A tyrosine set in a helix, with a methionine nearby and a patch of acidic residues alongside, marks the site considered here on a nuclear transport factor 2 family protein from Lactococcus. The binder is a nanobody, and both chains are numbered sequentially, without an antibody numbering scheme. All structures and outcomes are computed, and no affinity has been measured.

Target sequence: MKLPKHIEQLLAAQANFDSKAYAANFAETAVVTDEGETYRGPAEIETWNRMTNANYHTVYKPVNFDEEKNVLTVEVSGTFPGSPIVLHQHYIFDAAGKIIKWEVL

Starting nanobody: QVQLQESGGGSVQAGGSLRLSCVASGSVSNIIRMDWYRQAPGKQRELVAGITIADRTEYGDFVKGRFTISRDNAKNTVYLQMDSLKPEDTAVYYCAAKQRLSLTSSAEYWGHGTQVTVSS

Here is the predicted structure of the unmutated complex.
């Protein structure tokens, strides 16, 4: 499966639960939307990822990437109720290829 | 379940200050934001201040720098410092919390409220 550079790096960071490396894939203007809350910029995104990892120990298994819609289908397992689940993660990139938007559909 | 208990309300003269506290107890893991709302008789409940786990704060437009929200994670407590109080700040003040239940679901919890009365 071919993945955008910053999605590949984001998945590698997540495999190590490395929230700083995870957040480095986002532009300074990036927005993550999760459960109706927004996290703006790499510092807030790092905090959000760190807390999610600490609470749920989430492990991602990429299933498919829709290059036209920039949607990554991922199987997510962890310590949360109902694990594993499949999520559809939507990405928007800037001209440099950094992530400027992340959301679950 | 999360239980929220407000304290610090009371009566004060215009221009005075009050500090509200809200303690979360019960199953308090994964609270991702805490808020203060207020409701005066005959009015809709409105956001006063909110704070996220990333320490991002927001304030209702009427606050105009007079109130400050802060939190103490070790105590699962959020505070509202209210300065330069006006009679129009008279309301019941409610604490609210948003807790993440799973990767894709969350719940909201509300305290019982604490009365703030500002006399002219």
């Amino acid at each position: 499966m071919k993945l955008p550079k910053h999605i590949e790096q984001l998945l590698a960071a997540q495999a190590n639960f490395d929230s700083k490396a995870y957040a480095a894939n986002f532009a300074e203007t990036a927005v993550v939307t999760d459960e109706g809350e927004t996290y703006r910029g790499p510092a807030e995104i790092e905090t959000w990822n760190r807390m999610t990892n600490a609470n749920y120990h989430t492990v991602y298994k990429p299933v498919n990437f829709d290059e036209e819609k920039n949607v990554l289908t991922v199987e997510v397992s962890g310590t949360f109720p109902g694990s594993p689940i499949v999520l559809h993660q939507h990405y928007i990139f800037d001209a440099a290829g950094k992530i400027i938007k992340w959301e679950v559909l | 379940q999360v239980q929220l208990q407000e304290s610090g309300g009371g009566s004060v003269q215009a221009g005075g200050s009050l500090r509200l506290s809200c303690v979360a107890s019960g199953s308090v893991s994964n609270i991702i934001r805490m808020d203060w709302y207020r409701q005066a008789p005959g009015k809709q409940r409105e956001l006063v201040a909110g704070i996220t786990i990333a320490d991002r704060t927001e304030y209702g437009d009427f606050v105009k720098g007079r109130f400050t929200i802060s939190r103490d994670n070790a105590k699962n407590t959020v505070y509202l410092q209210m300065d330069s109080l006006k009679p129009e700040d008279t309301a019941v003040y409610y604490c609210a919390a948003k807790q993440r239940l799973s990767l894709t679901s969350s719940a909201e919890y509300w305290g019982h409220g604490t009365q703030v009365t500002v006399s002219s």

That tyrosine is the target's Y56. In the starting complex, N30 of the binder's CDR1 hydrogen-bonds to it and to N55, while R100 and L103 of CDR3 rest against it. The binder's R33 and K98 form salt bridges with the target's E37, R100 with D34, and R56 of CDR2 with E44. Each variant is built on the current lead, initially this starting design, and compared with it.

For the L103->Y variant, the predicted strength of binding shrinks. In CDR3, the leucine lies against the target's Y56, T58, V76, F80 and I85. Tyrosine keeps these partners and adds L87, so lost contacts do not explain the result. A rigid ring with a polar tip may simply suit this largely nonpolar surface less well.

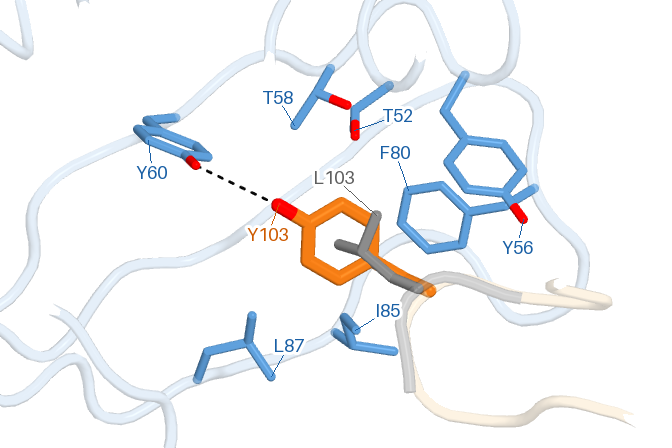
L103->Y near the target's Y56, T58, F80, I85 and L87, with the old side chain in gray, the new one in orange and target residues in blue. Each close-up shows one of several predicted models, with close polar atoms joined by dashes; a bond that most other predictions lack is treated as absent in the text.

The model suggests that R33->K with I53->E leaves affinity for the target higher than before. In CDR1, lysine preserves the salt bridge to the target's E37. In CDR2, glutamate retains the isoleucine's contact with M51 and also reaches Y39, to which it hydrogen-bonds. The binder's A54 gains contact with Y39 as well, and S106 a hydrogen bond to E35. The new ties to Y39 are a plausible cause, although neither mutation is tested alone. Both enter the current lead.

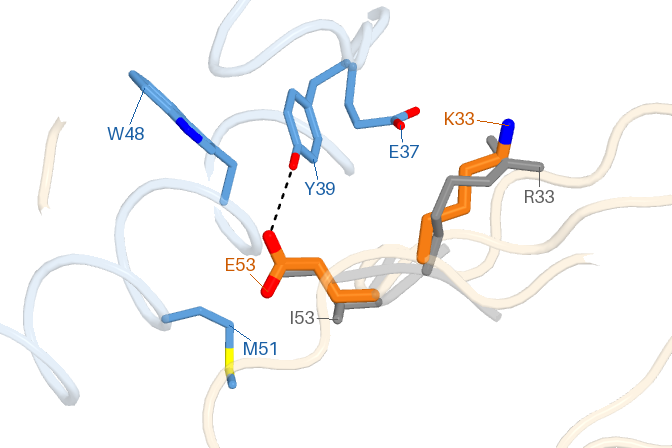
R33->K and I53->E with the target's E37, Y39, W48 and M51.

The complex formed by the target and the binder bearing E53->F is predicted to be looser than with the current lead. Phenylalanine still touches the target's M51 but gives up both the hydrogen bond and the packing with Y39. Reaching that tyrosine seems to count for more here than nonpolar bulk.

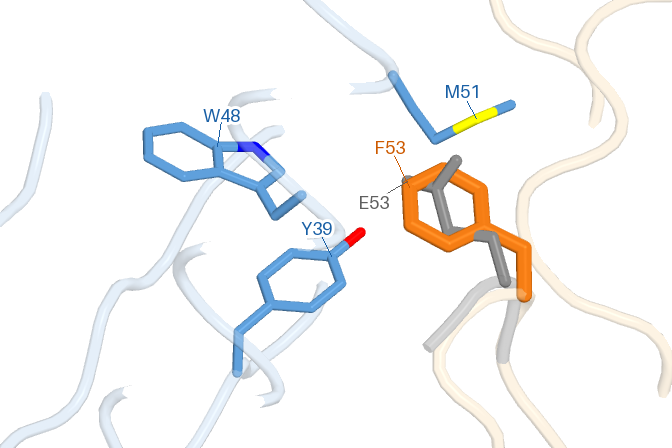
E53->F with the target's Y39, W48 and M51.

Were the binder to take on N30->I and R56->W, the expected result would be a large loss of binding. The variant cannot be placed reliably on the target, so its new contacts are unknown. Isoleucine cannot make the asparagine's hydrogen bond to the target's N55, and tryptophan lacks the charge that pairs the arginine with E44. Either change could be responsible.

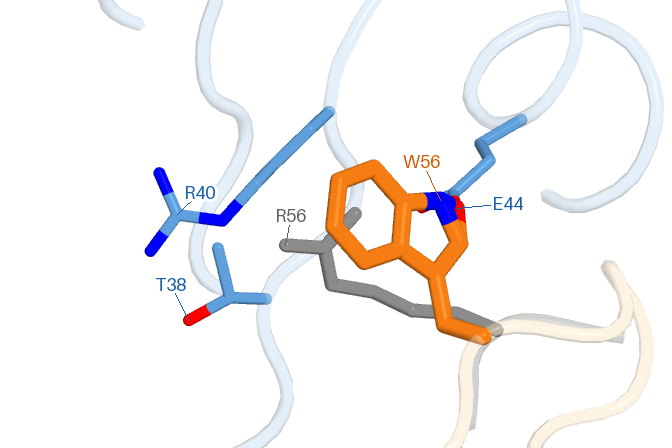
R56->W, one of the paired mutations, with the target's T38, R40 and E44.

With I32->V and R56->F, the binder appears in the prediction to bind the target far less tightly, and its position is again uncertain. Valine shortens a CDR1 side chain that lies against the target's E37, while phenylalanine removes the charge facing E44. The binder's R56 sits close to the target's like-charged R40, but any relief of that repulsion is evidently not enough to rescue this pair.

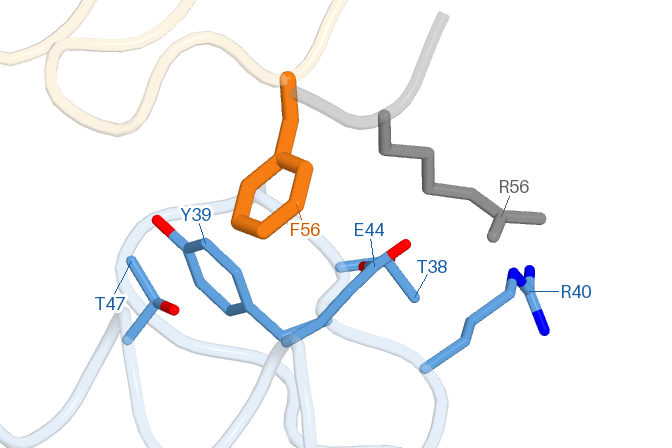
R56->F, one of the paired mutations, with the target's T38, Y39, R40, E44 and T47.

For the variant carrying R56->Q and L103->I, the computed strength of binding shrinks sharply. No trustworthy arrangement of the complex emerges. Glutamine is polar but cannot form a salt bridge with the target's E44, and isoleucine moves the branch point of a side chain that lies against V76 and F80. The repeated losses point toward the binder's R56, though a second mutation is present each time.

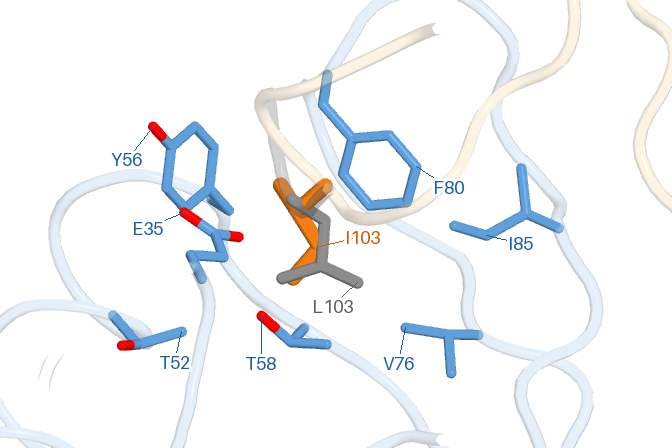
L103->I, one of the paired mutations, with the target's Y56, T58, V76, F80 and I85.

The model suggests that A54->N with K98->N leaves affinity far lower than before. In the current lead, the small alanine fits against the target's Y39, E44 and T47, while the lysine pairs with E37 and hydrogen-bonds to the backbone of E35. Asparagine may crowd the first position and be too short and uncharged for the second, but there is no dependable structure against which to check either idea.

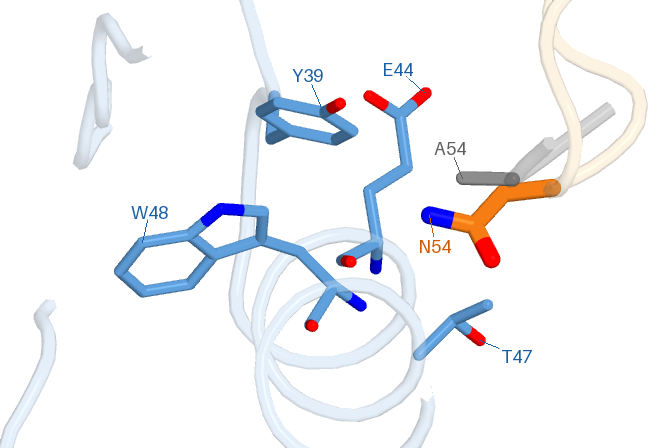
A54->N, with the variant laid onto the earlier design's pose, beside the target's Y39, E44, T47 and W48.

The complex formed with the binder bearing N30->F is predicted to be much tighter than with the current lead. Asparagine at this stage engages only the target's N55. Phenylalanine gives up that hydrogen bond and spreads across M51, T52, N55 and Y56 on the target's helix. In CDR3, S102 gains a backbone hydrogen bond to Y56 and R100 comes against E35, although L103 leaves I85. The gain belongs to this single mutation and probably reflects the broad surface that a flat ring can bury. F30 is carried forward.

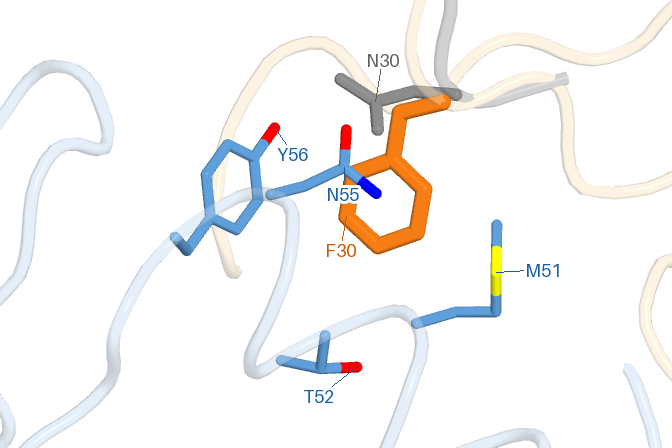
N30->F with the target's M51, T52, N55 and Y56.

Were the binder to take on T52->N and E53->M, the computed result would be an improvement in binding. The binder's T52 only grazes the target's E37, whereas asparagine hydrogen-bonds to the backbone of T38. Methionine keeps the contacts with Y39 and M51 and extends to W48. Like glutamate, it is flexible and unbranched near the backbone, which may let it reach Y39 where isoleucine and phenylalanine do not. The two contributions cannot be separated, and both mutations join the current lead.

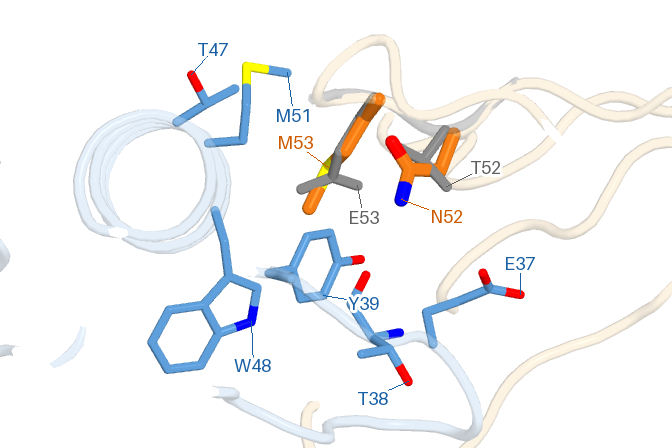
T52->N and E53->M with the target's E37, T38, Y39, W48 and M51.

With F30->W and S106->E, the modelled binder appears to hold the target far less tightly. The larger ring keeps the target's T52, N55 and Y56 but loses M51. In CDR3, glutamate replaces a hydrogen bond to E35 with a nearby like charge. R100 gains a salt bridge to E35 but stops packing against Y56, and S102 loses its bond to that tyrosine. Poor ring fit and charge repulsion are both plausible causes.

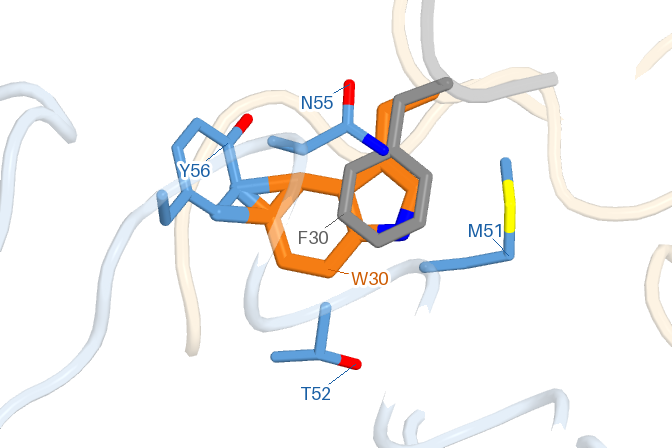
F30->W, one of the paired mutations, with the target's M51, T52, N55 and Y56.

For the variant combining R56->I and L103->G, the predicted strength of binding falls steeply. The binder has no well-defined position on the target. Isoleucine cannot pair with the target's E44, and glycine removes the side chain that now covers V76, F80 and L87. A charged anchor and a nonpolar one thus disappear together, and their shares of the loss are unknown.

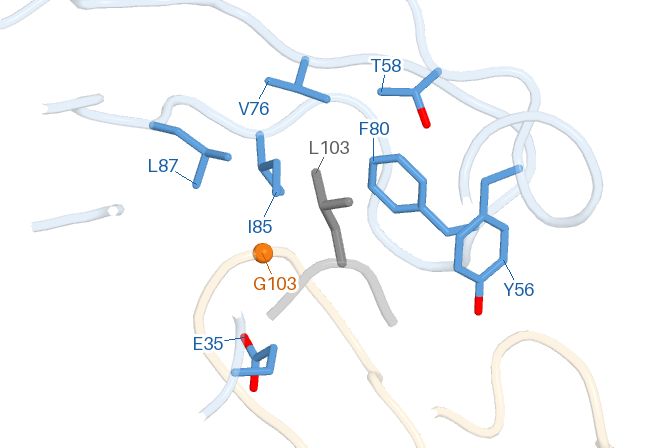
L103->G, one of the paired mutations, with the target's Y56, V76, F80, I85 and L87.

The model suggests that F30->L with S106->P leaves affinity much lower than before. Of the ring's partners on the target, leucine retains only N55, and proline has no hydroxyl to offer E35. The binder's I32 shifts from E37 to E35, and R100 loses its backbone hydrogen bond to Y56. Added salt bridges, from K33 to E37 and from R100 to E35, do not compensate. Nonpolar character alone may be insufficient at position 30, though the proline confounds the comparison.

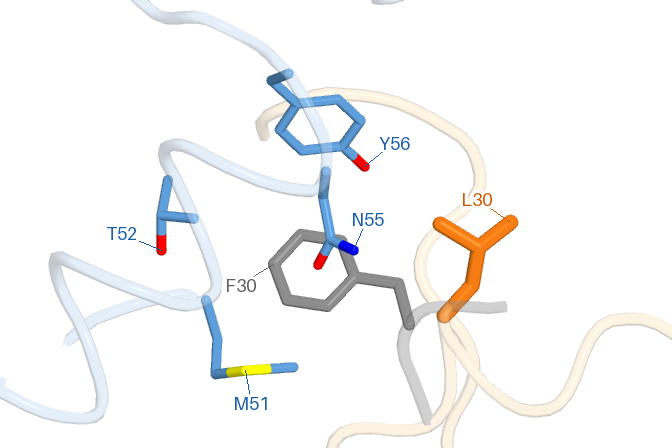
F30->L, one of the paired mutations, with the target's M51, T52, N55 and Y56.

The complex formed with the binder bearing K98->S and S106->G is expected to be far looser than with the current lead. Serine at 98 makes no lasting contact, forfeiting the salt bridge to the target's E37 and the bond to the backbone of E35. Glycine at 106 also drops a hydrogen bond to E35. Although the binder's N52 gains a bond to E37, CDR3 seems to lose much of its hold on this acidic stretch.

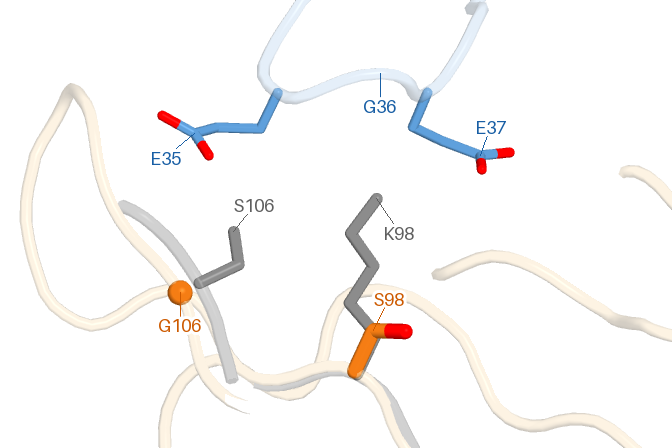
K98->S and S106->G with the target's E35, G36 and E37.

Were the binder to take on F30->S and R100->H, the predicted result would be a severe loss of binding. Serine merely brushes the target's N55 and abandons the rest of the helical patch. Histidine stays against E35 and Y56 but, being shorter and mostly uncharged, lacks the salt bridge to D34. The backbone hydrogen bond to Y56 also goes, as does the contact between the binder's I32 and E37. Either mutation could account for much of the decline.

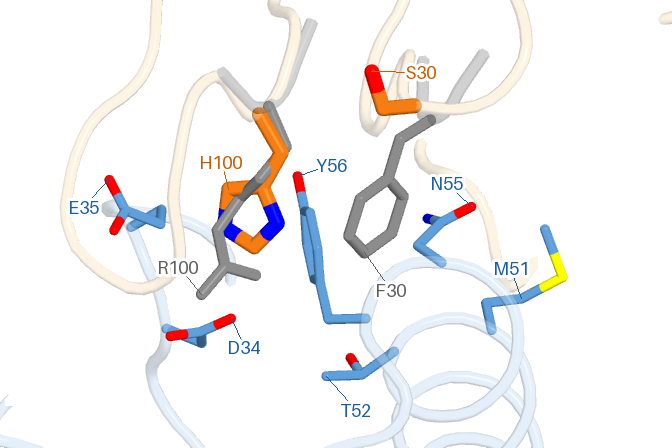
F30->S and R100->H with the target's D34, E35, M51, T52, N55 and Y56.

With K33->R and T104->V, the binder appears in the model to bind about as tightly. In the current lead, K33 touches the target's E37 without a salt bridge, and arginine restores one. Valine in CDR3 settles against I85, which threonine only skims. These added contacts bring no clear benefit, perhaps because they are peripheral, and the current lead is unchanged.

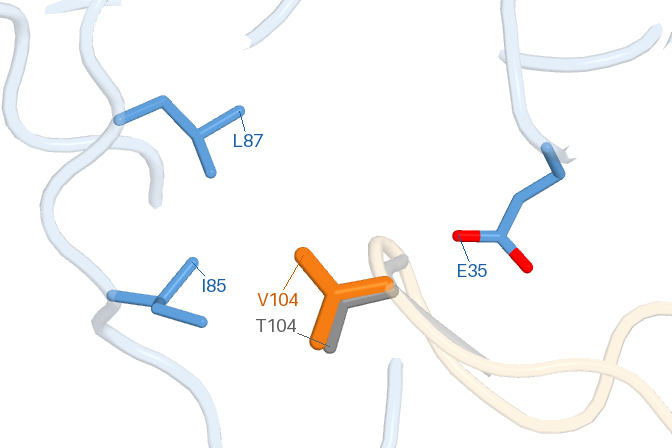
T104->V, one of the paired mutations, with the target's E35, I85 and L87.

For the variant with I32->P and T104->G, the computed strength of binding shrinks greatly. Proline leaves the target's E37 and scarcely reaches Y39, while glycine makes a backbone hydrogen bond to E35. The binder's K33 gains a salt bridge to E37 as K98 loses its own, N52 meets Y39, and S102 bonds to the backbone of P81. Both substitutions alter backbone flexibility, so the loops may settle into a less favorable arrangement despite the new contacts.

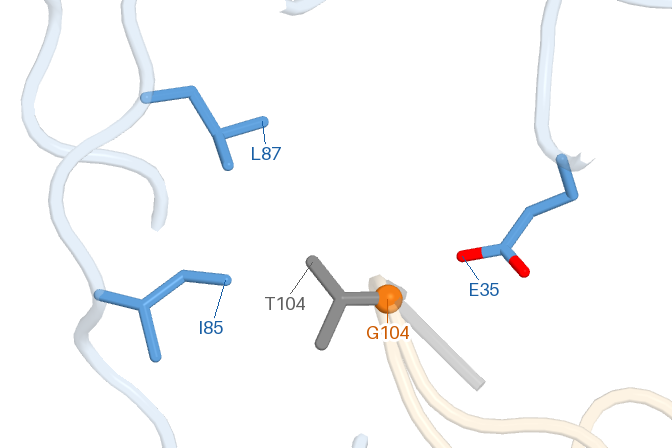
T104->G, one of the paired mutations, with the target's E35, I85 and L87.

The model suggests that L101->M leaves affinity roughly where it was. Both side chains at this CDR3 position make only glancing contact with the target's Y56 and P81, so the exchange probably matters little. A backbone hydrogen bond appears between the binder's S105 and E35 without evident effect, and the mutation is not retained.

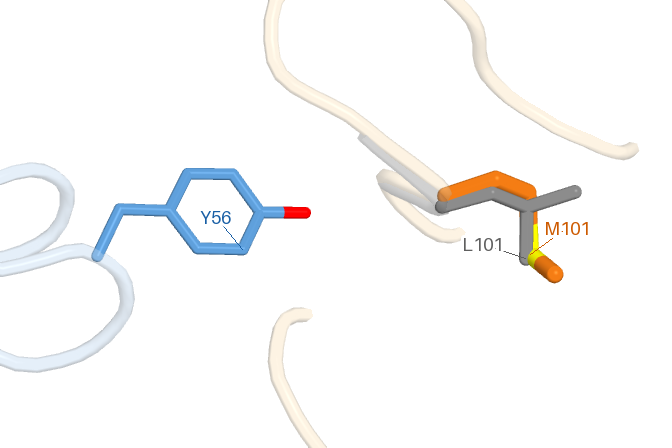
L101->M with the target's Y56.

The best design overall differs from the start by N30->F, R33->K, T52->N and I53->M. It is predicted to bind far more tightly than the starting nanobody, and its interface is modelled with confidence.

Final nanobody: QVQLQESGGGSVQAGGSLRLSCVASGSVSFIIKMDWYRQAPGKQRELVAGINMADRTEYGDFVKGRFTISRDNAKNTVYLQMDSLKPEDTAVYYCAAKQRLSLTSSAEYWGHGTQVTVSS

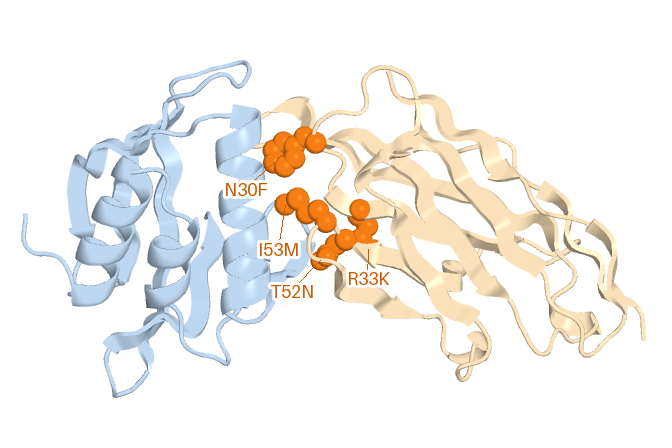
The whole final complex, with the target in pale blue, the binder in pale orange and the side chains that differ from the start as orange spheres.

Against this target, the predictions most clearly favor phenylalanine at binder position 30, covering the target's M51, T52, N55 and Y56. In CDR2 they favor a flexible side chain at 53 that reaches Y39, with methionine there accompanied by an asparagine at 52 that bonds to the backbone of T38. At 103 they prefer leucine to tyrosine against the nonpolar surface of V76, F80 and L87.

The acidic residues appear to want long, positively charged partners: the binder's R56 for E44, K98 for E37 and R100 for D34. The predictions also favor keeping S106 as a hydrogen-bond partner for E35, I32 against E37 and the small A54 against the helix, although the evidence for all these positions comes from paired mutations. Conservative exchanges at 33, 101 and 104 seem tolerated. The changes to avoid are removing those positive charges, placing an acid beside E35, putting phenylalanine at 53, and introducing glycine or proline at the loop positions where they are tried here.